Mutations in a nanobody directed at a thioredoxin-like protein

The starting design is a 114-residue nanobody (VHH) that sits with its three CDRs and part of its framework against a thioredoxin-like fold domain-containing protein from a Sphingomonadales bacterium. No binder described here has been made or tested; all structures and binding effects are predicted. Residues are numbered sequentially along each chain, not by an antibody scheme.

Target: MPIESPKQKLYIELITGSSCPACVTIKERLKTIIDELNPEQINFQEIDVLEEIDYAVELGVINTPAIVLNGKLAFSAVPSLKKLRNTLQDYLK

Starting design: DVQLQESGGGLVQAGGSLRLSCAASGSDLNIIIMGWWRQAPGKEREFVARITNAGYTKLADSVKGRFTISIDSAENTLALQMNRLKPEDTAVYYCFAIQGRQYWGQGTQVTVSS

The two are predicted to dock like this:
Amino acid sequence: MPIESPKQKLYIELITGSSCPACVTIKERLKTIIDELNPEQINFQEIDVLEEIDYAVELGVINTPAIVLNGKLAFSAVPSLKKLRNTLQDYLK
Amino acid sequence: DVQLQESGGGLVQAGGSLRLSCAASGSDLNIIIMGWWRQAPGKEREFVARITNAGYTKLADSVKGRFTISIDSAENTLALQMNRLKPEDTAVYYCFAIQGRQYWGQGTQVTVSS
């Protein structure tokens, strides 16, 4: 019997740093929104900025946390919950 | 549209190696991220690795030091070198690519026997 996988539509990278309480908060918000929307279509990865400095610089990340959607910087400051949810929903359309 | 075709899966003894390949085809290819996702029966999907078009890699902690991801940009062919394989690496491995939206292959079975 073939195994089928639903199509993933959104790849999220959360760029975090050490001693970053806002990073903890936004990570939990992202996990909650992902579960509300469609976890089968969303891949979420956390990126330690110190481990991938050159990648973060290329993306234009200045501060943590930063939210990268499908390989492009989408939020360089913590967005409102409504704006975050609406933006992620648009990627799933 | 982007079409992805995986190959290189199979049955291997624990401690062995496999090399997975994923060929991308389509018109006007401009892929910015390629990578691998795996899923074992009855388990949630697990991120394995991705590489960006500039060569930046990310591997899951569970495979760091054992797996290497690479891309031949001239042929849009992604490779995953898997060394020191363990039974818990048993899964269907799916290639994915991002070009505006995401694309997935059909998957290739990797089975690691003890």
């Amino acid at each position: 019997m073939p195994i089928e996988s639903p199509k993933q539509k959104l790849y999220i990278e959360l760029i975090t740093g050490s001693s970053c309480p806002a990073c903890v908060t936004i990570k939990e918000r992202l996990k909650t929104i992902i579960d509300e929307l469609n976890p089968e279509q969303i891949n979420f990865q956390e990126i330690d900025v110190l481990e991938e400095i050159d990648y973060a610089v290329e993306l234009g990340v200045i501060n943590t946390p930063a939210i990268v959607l499908n390989g492009k910087l989408a939020f360089s400051a913590v967005p409102s919950l409504k704006k975050l949810r609406n933006t992620l929903q648009d990627y799933l359309k | 549209d982007v079409q992805l075709q995986e190959s290189g899966g199979g049955l291997v003894q624990a401690g062995g190696s496999l090399r997975l390949s994923c060929a991308a085809s389509g018109s006007d290819l401009n892929i910015i991220i390629m990578g691998w996702w795996r899923q074992a029966p009855g388990k949630e999907r697990e991120f394995v690795a991705r590489i960006t078009n500039a060569g930046y890699t990310k591997l899951a902690d569970s495979v760091k030091g054992r797996f290497t991801i690479s891309i031949d940009s001239a042929e849009n062919t992604l490779a995953l070198q898997m060394n020191r394989l363990k039974p818990e690496d048993t899964a269907v491995y799916y290639c994915f690519a991002i070009q505006g939206r995401q694309y997935w292959g059909q998957g290739t079975q990797v089975t690691v026997s003890s």

In CDR2, binder R50 forms salt bridges with target E13 and E52, while binder T52 and Y56 lie against the helix carrying target Y55. Binder I33 (CDR1), F47 (framework) and I98 (CDR3) gather around Y11 on a target strand. Binder Q102 and W104 meet the target's N-terminal loop. Each round mutates the working design, the best so far, and is compared with it.

Round 1 introduces R50Y/Y56E/I98F, which I would call a heavy loser for predicted binding. No reliable pose is found. Binder position 50 gives up the charge that paired with target E13 and E52, and position 56 trades a ring for a carboxylate beside target D54 and E58. Repulsion is plausible, though the mutations cannot be judged separately.

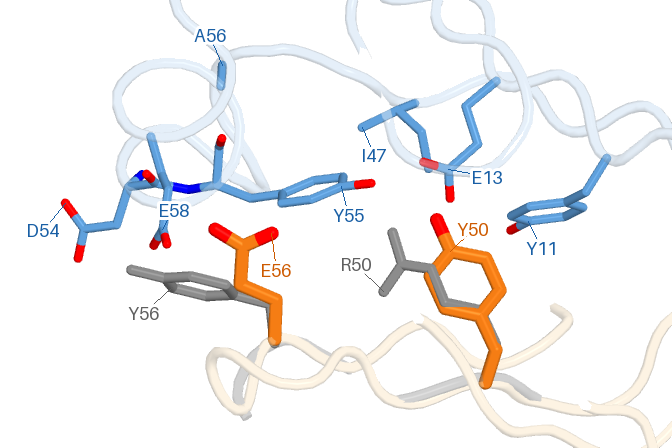
R50Y and Y56E laid onto the earlier pose near target E13, D54, Y55 and E58, with old side chains gray, new ones orange and target residues blue. These views use one predicted model apiece and draw its polar contacts as dashes; the description keeps to bonds found in a majority of the models.

The I32M/A54V/G100R variant of round 2 is predicted to engage the target far less strongly than the starting design, and it has no dependable placement. Binder I32 had rested on target G71, while A54 and G100 only grazed target E58 and N70. Such light contacts explain little, although an arginine may not fit where CDR3 had a glycine.

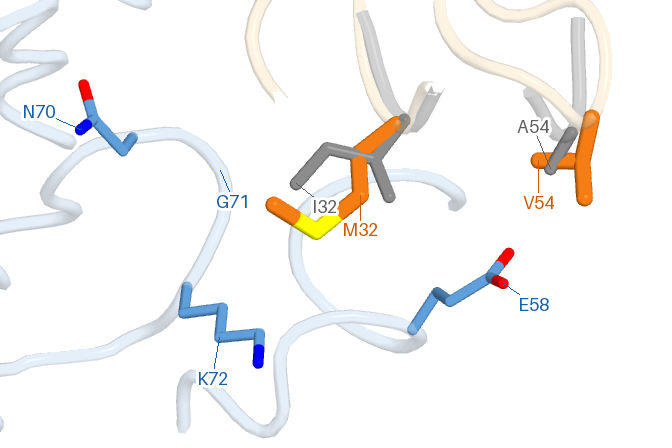
I32M and A54V laid onto the earlier pose, with target E58, N70, G71 and K72.

Checked in silico in round 3, I33M/A54K/K58R looks like an upgrade in binding. Binder M33 keeps the contact with target Y11. In CDR2, K54 makes a salt bridge to target E58, which alanine scarcely reached, and R58 adds one to target E52 while still lying on I47. Binder Q102 also gains a backbone-to-backbone hydrogen bond with target K9. Better pairing with the acidic surface is a likely reason, though no mutation is isolated. All three enter the working design.

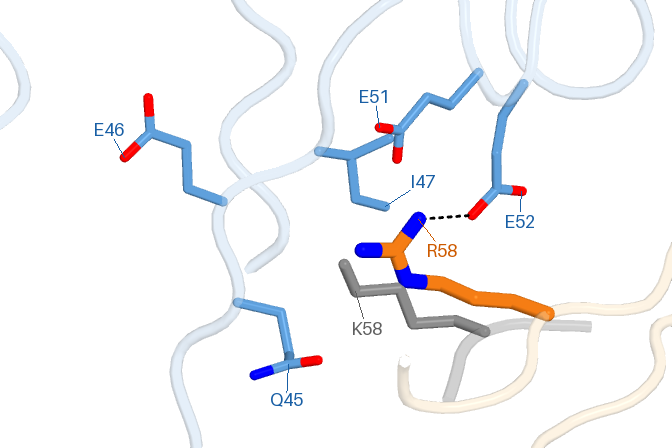
K58R with target Q45, E46, I47, E51 and E52.

In round 4, binding after R50G/K54Y is predicted to be much weaker. The binder's salt bridges from these positions to target E13, E52 and E58 disappear, and it adopts a different pose, with Y54 touching target C20 and hydrogen-bonding to T64 and the G17 backbone. The two positive charges may have helped hold the original orientation.

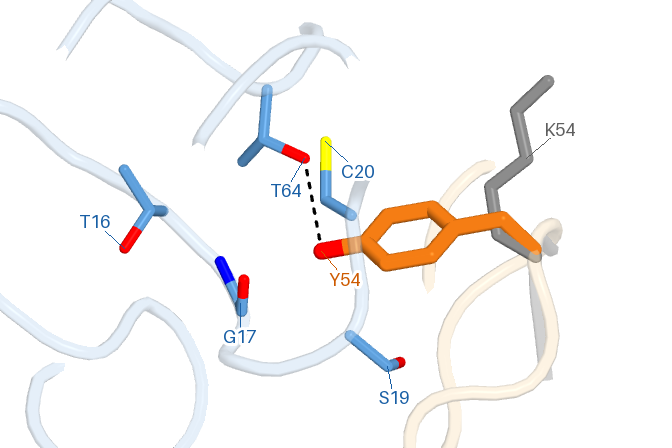
K54Y with the old binder laid onto the new pose, near target G17, C20 and T64.

The R50F/G100Q/R101S variant of round 5 shows much poorer predicted binding and no trustworthy pose. Binder R101 had sat close to the like charge of target K9, but any relief from removing it is not enough. Phenylalanine cannot replace the salt bridges of binder R50, and glutamine may disturb the backbone hydrogen bond from binder G100 to target N70.

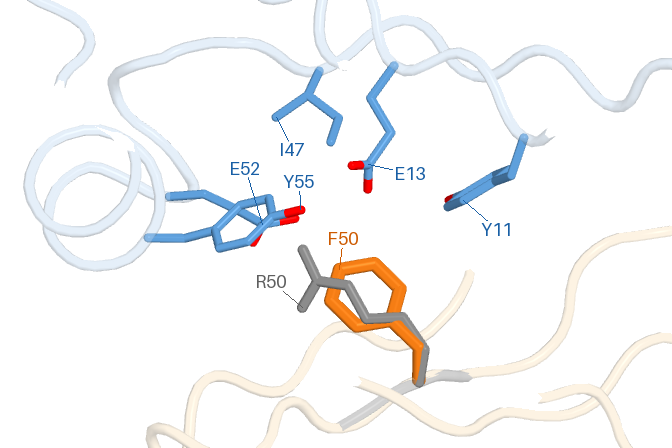
R50F laid onto the earlier pose, with target Y11, E13, E52 and Y55.

K54V/Y56G, in round 6, is likely a major setback for binding. Binder V54 touches target E58 but cannot pair with its charge, and G56 gives up the ring's contacts with target D54, Y55 and E58. Salt bridges from binder R50 to target E13 and binder R58 to target E52 also vanish, suggesting that the CDR2 contacts support one another.

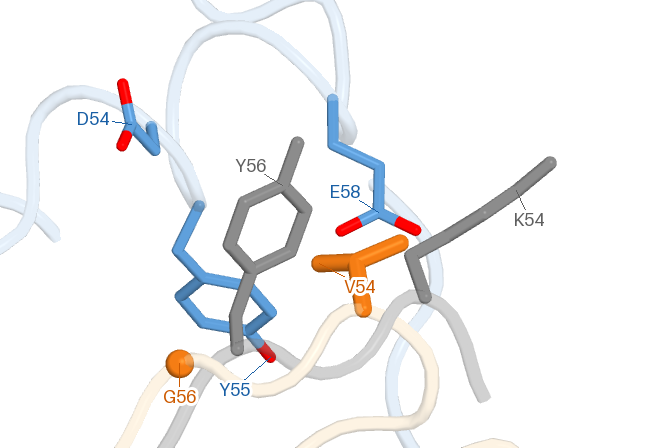
Y56G and K54V with target D54, Y55 and E58.

Round 7 brings Y56A/I98L, which I would call a loser by a wide margin in predicted binding. No convincing pose emerges. Alanine is probably too small to cover the target helix as binder Y56 did, and leucine branches differently from the isoleucine that lay on target Y11 and N70. Either change could be responsible.

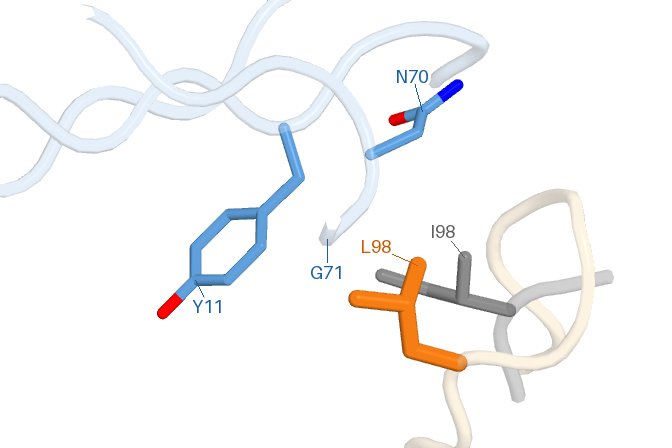
I98L with target Y11, N70 and G71.

In round 8, the M33I/K54A/Q99S variant is computed to engage the target far less strongly than the working design. Binder position 33 still touches target Y11, and position 99 has no stable contact either way. The return to A54 removes the salt bridge to target E58, and binder G100 loses its hydrogen bond to target N70. Since R58 remains, that arginine alone may not account for the gain in round 3.

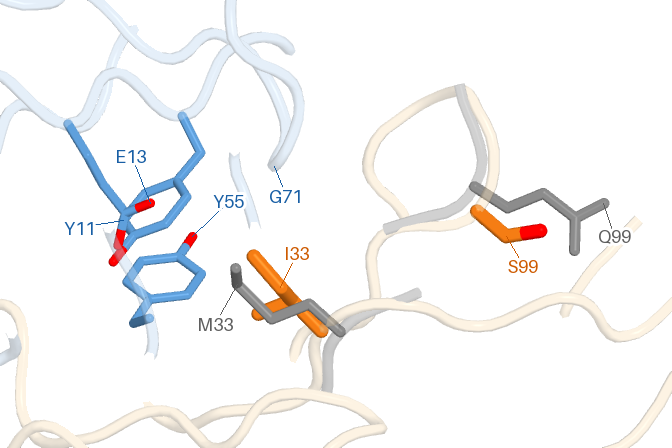
M33I and Q99S with target Y11, E13, Y55 and G71.

Evaluated computationally in round 9, T57A looks like a step up in binding. This CDR2 residue only brushes target E52 before and after, and the one gain is a contact between binder framework V92 and target I3. The contacts offer no clear explanation, although a smaller side chain might let the loop settle differently. T57A joins the working design.

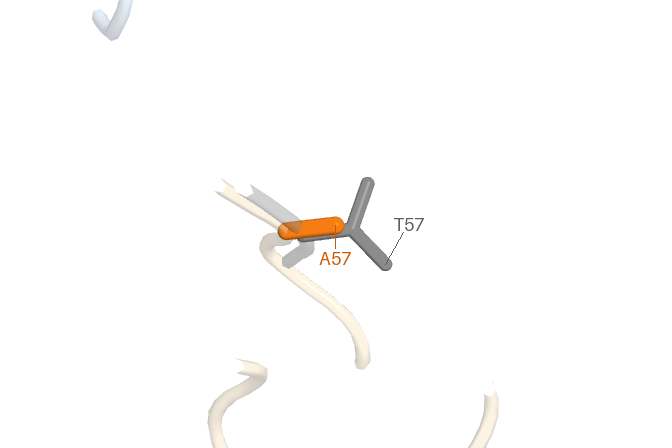
T57A, with no target residue close enough to be drawn.

Binding after I98N, in round 10, is expected to be far weaker. Binder N98 stays against target N70 but leaves Y11, and binder V92 and Y94 lose target I3. Because the mutation stands alone, it suggests that a polar amide is a poor substitute for isoleucine's nonpolar surface beside the target tyrosine.

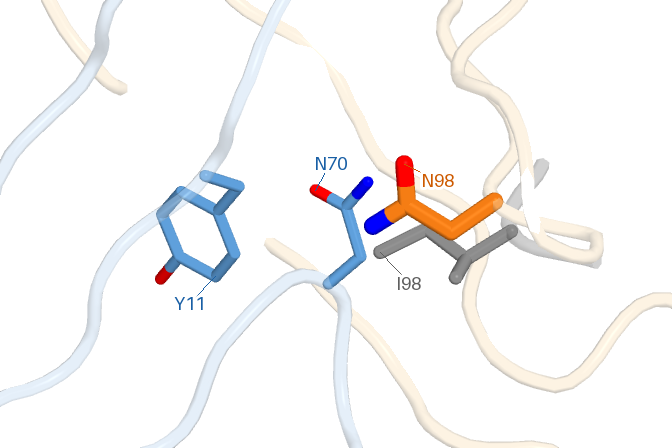
I98N with target Y11 and N70.

Round 11's M33H/R58H variant shows far poorer modelled binding. Binder R58 by now forms salt bridges with target E51 and E52 and hydrogen-bonds to the E46 backbone. The shorter, mostly neutral histidine keeps its packing but offers only a hydrogen bond to target E52 in place of these links. Binder H33 gains a hydrogen bond to target Y55, and binder K64 pairs with target E51, apparently without making up the loss.

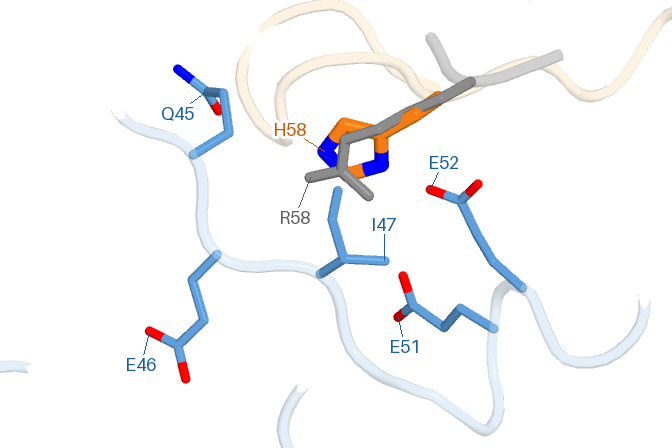
R58H with target Q45, E46, I47, E51 and E52.

In round 12, Y56D/G100S/R101K is likely a severe setback for binding, with no reliable pose. Binder D56 would put negative charge beside target D54 and E58, and K101 retains the positive charge near target K9. Even a small serine could alter the backbone at binder position 100 where it meets target N70, but its effect is not isolated.

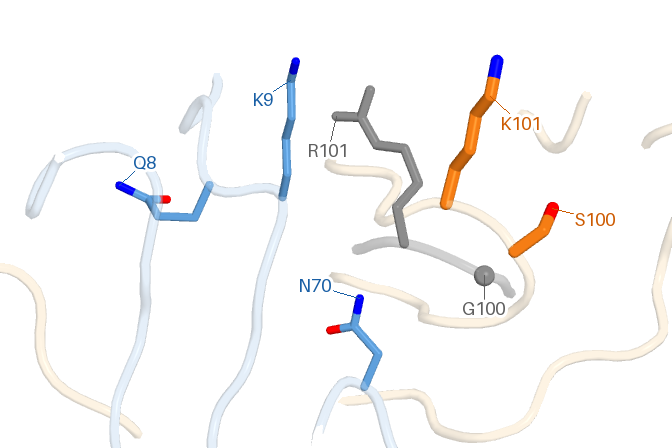
R101K and G100S laid onto the earlier pose, with target Q8, K9 and N70.

I would call I98W, the mutation of round 13, a heavy loser for predicted binding. The binder no longer finds a dependable position. Tryptophan is hydrophobic but probably too bulky for the space by target Y11 and N70. Together with I98N, this suggests that binder position 98 needs both nonpolar character and a suitable size.

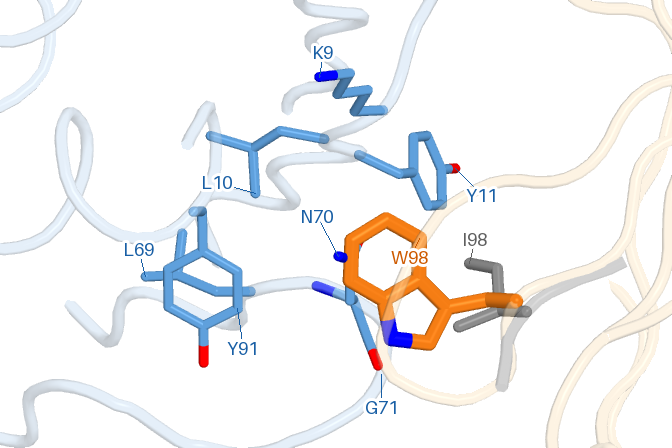
I98W laid onto the earlier pose, near target K9, Y11, N70 and G71.

The D28G/Q102N variant of round 14 is predicted to engage the target more strongly than the working design. Binder position 28, in CDR1, has no lasting contact in either form. In CDR3, Q102 had hydrogen-bonded to target N43; the shorter N102 bonds to target N70 instead and still holds the K9 backbone. Binder W37 also gains contact with target Y11. The shorter amide may fit better, though removing an acid from a binder facing an acidic surface could also contribute. Both mutations are carried forward.

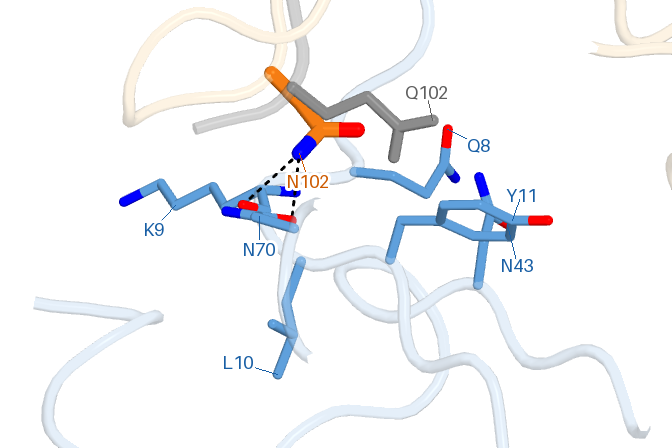
Q102N with target K9, Y11, N43 and N70.

Modelled in round 15, Y56H/R58K/I98S looks like a steep downgrade in binding. Binder H56 touches target D54 and Y55 but misses E58, and S98 leaves target Y11. Binder K58 keeps a positive charge yet forms no salt bridge to target E51 or E52, hinting that arginine's reach and broad guanidinium group matter there.

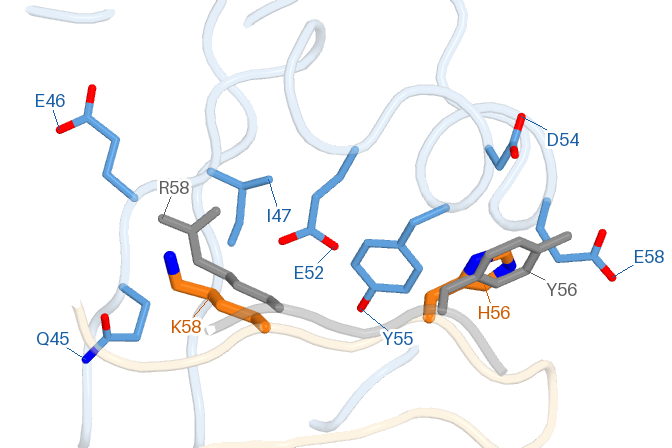
R58K and Y56H with target I47, E52, D54, Y55 and E58.

Predicted binding after K54N/R58Y/N102G, in round 16, is much weaker. Binder N54 hardly reaches target E58, and Y58 spreads over target Q45, I47, E51 and E52 without salt bridges. Binder G102 bonds to the target K9 backbone but has no side chain to offer target N70. Broad packing apparently does not compensate for the lost polar pairings.

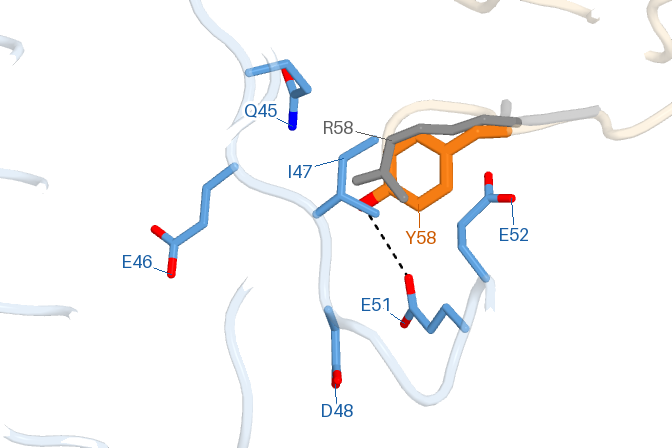
R58Y with target Q45, I47, E51 and E52.

In round 17, the Y56L/G100I variant shows much poorer computed binding and cannot be placed with confidence. Leucine lacks the flat ring that binder Y56 laid on the target helix, and isoleucine restricts the backbone where binder G100 met target N70. Either could unseat the binder.

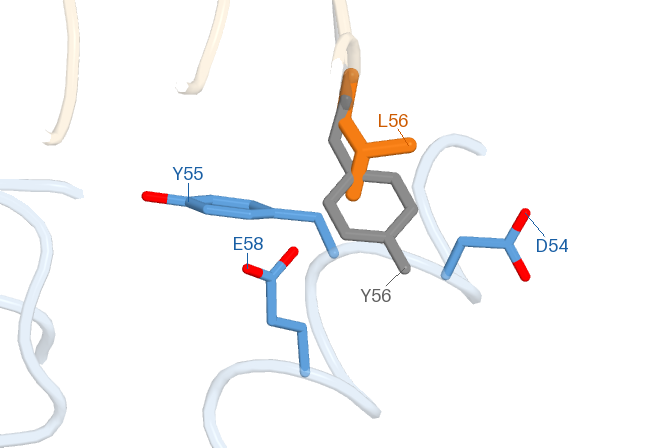
Y56L with target D54, Y55 and E58.

M33Y/N102L, in round 18, is likely a large setback for binding, and no credible pose results. A rigid tyrosine may crowd target Y11 where flexible binder M33 fitted. Leucine also cannot make the side-chain hydrogen bonds available to binder N102 near target K9 and N70.

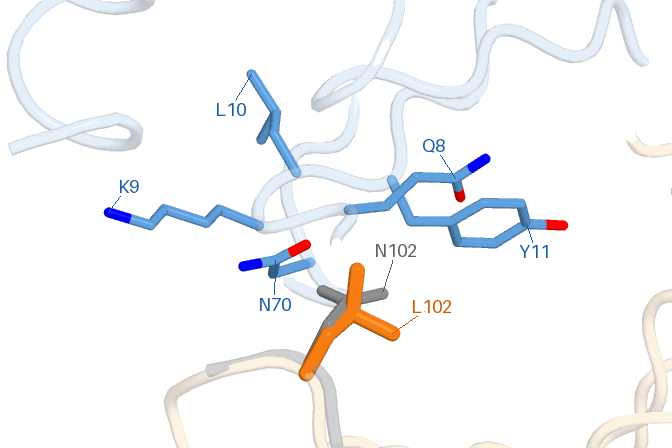
N102L with target Q8, K9, Y11 and N70.

Round 19 makes T52I, which I would call a loser by a large margin for predicted binding. Binder I52 still rests on target Y55, but binder R58 loses its salt bridge to target E51 and binder G100 its hydrogen bond to target N70. The local contact does not explain the result; added bulk or loss of the hydroxyl may shift CDR2.

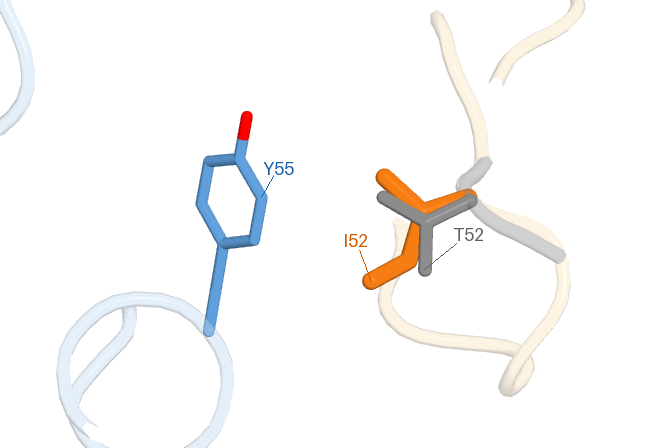
T52I with target Y55.

The best design overall is that of round 14, carrying D28G/I33M/A54K/T57A/K58R/Q102N. It is predicted to bind far better than the starting design, and its interface is modelled with confidence.

Final design: DVQLQESGGGLVQAGGSLRLSCAASGSGLNIIMMGWWRQAPGKEREFVARITNKGYARLADSVKGRFTISIDSAENTLALQMNRLKPEDTAVYYCFAIQGRNYWGQGTQVTVSS

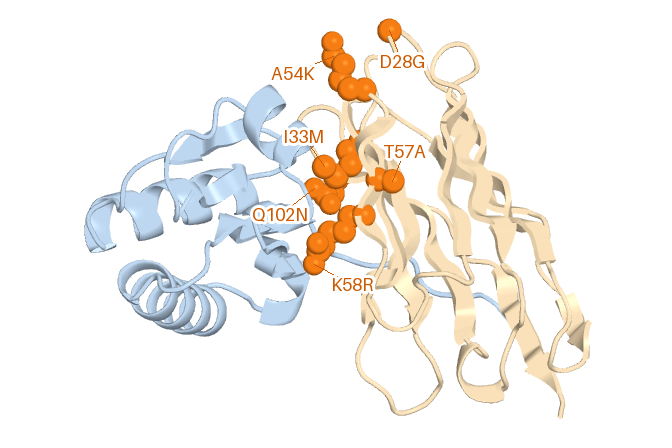
The final complex, with the target pale blue, the binder pale orange and side chains that differ from the start as orange spheres.

The predictions favor a positively charged CDR2 against this target's acidic surface: binder R50 for target E13 and E52, K54 for target E58, and R58 for target E51 and E52. They also favor an aromatic Y56 on the helix at target Y55, with small T52 and A57 nearby. Around target Y11, they prefer moderately sized nonpolar side chains, binder M33 and I98, alongside framework W37. In CDR3, binder G100 and the short amide of N102 supply hydrogen bonds to target N70 and K9, while framework R45, Y94 and W104, never varied, meet the target's N-terminal loop.

The predictions argue against removing CDR2's positive charges, putting acidic or small residues at binder position 56, or adding a side chain at position 100, although these changes were only tried in combination. The evidence from single mutations is more direct: asparagine or tryptophan at binder position 98 and isoleucine at position 52 are each predicted to weaken binding greatly.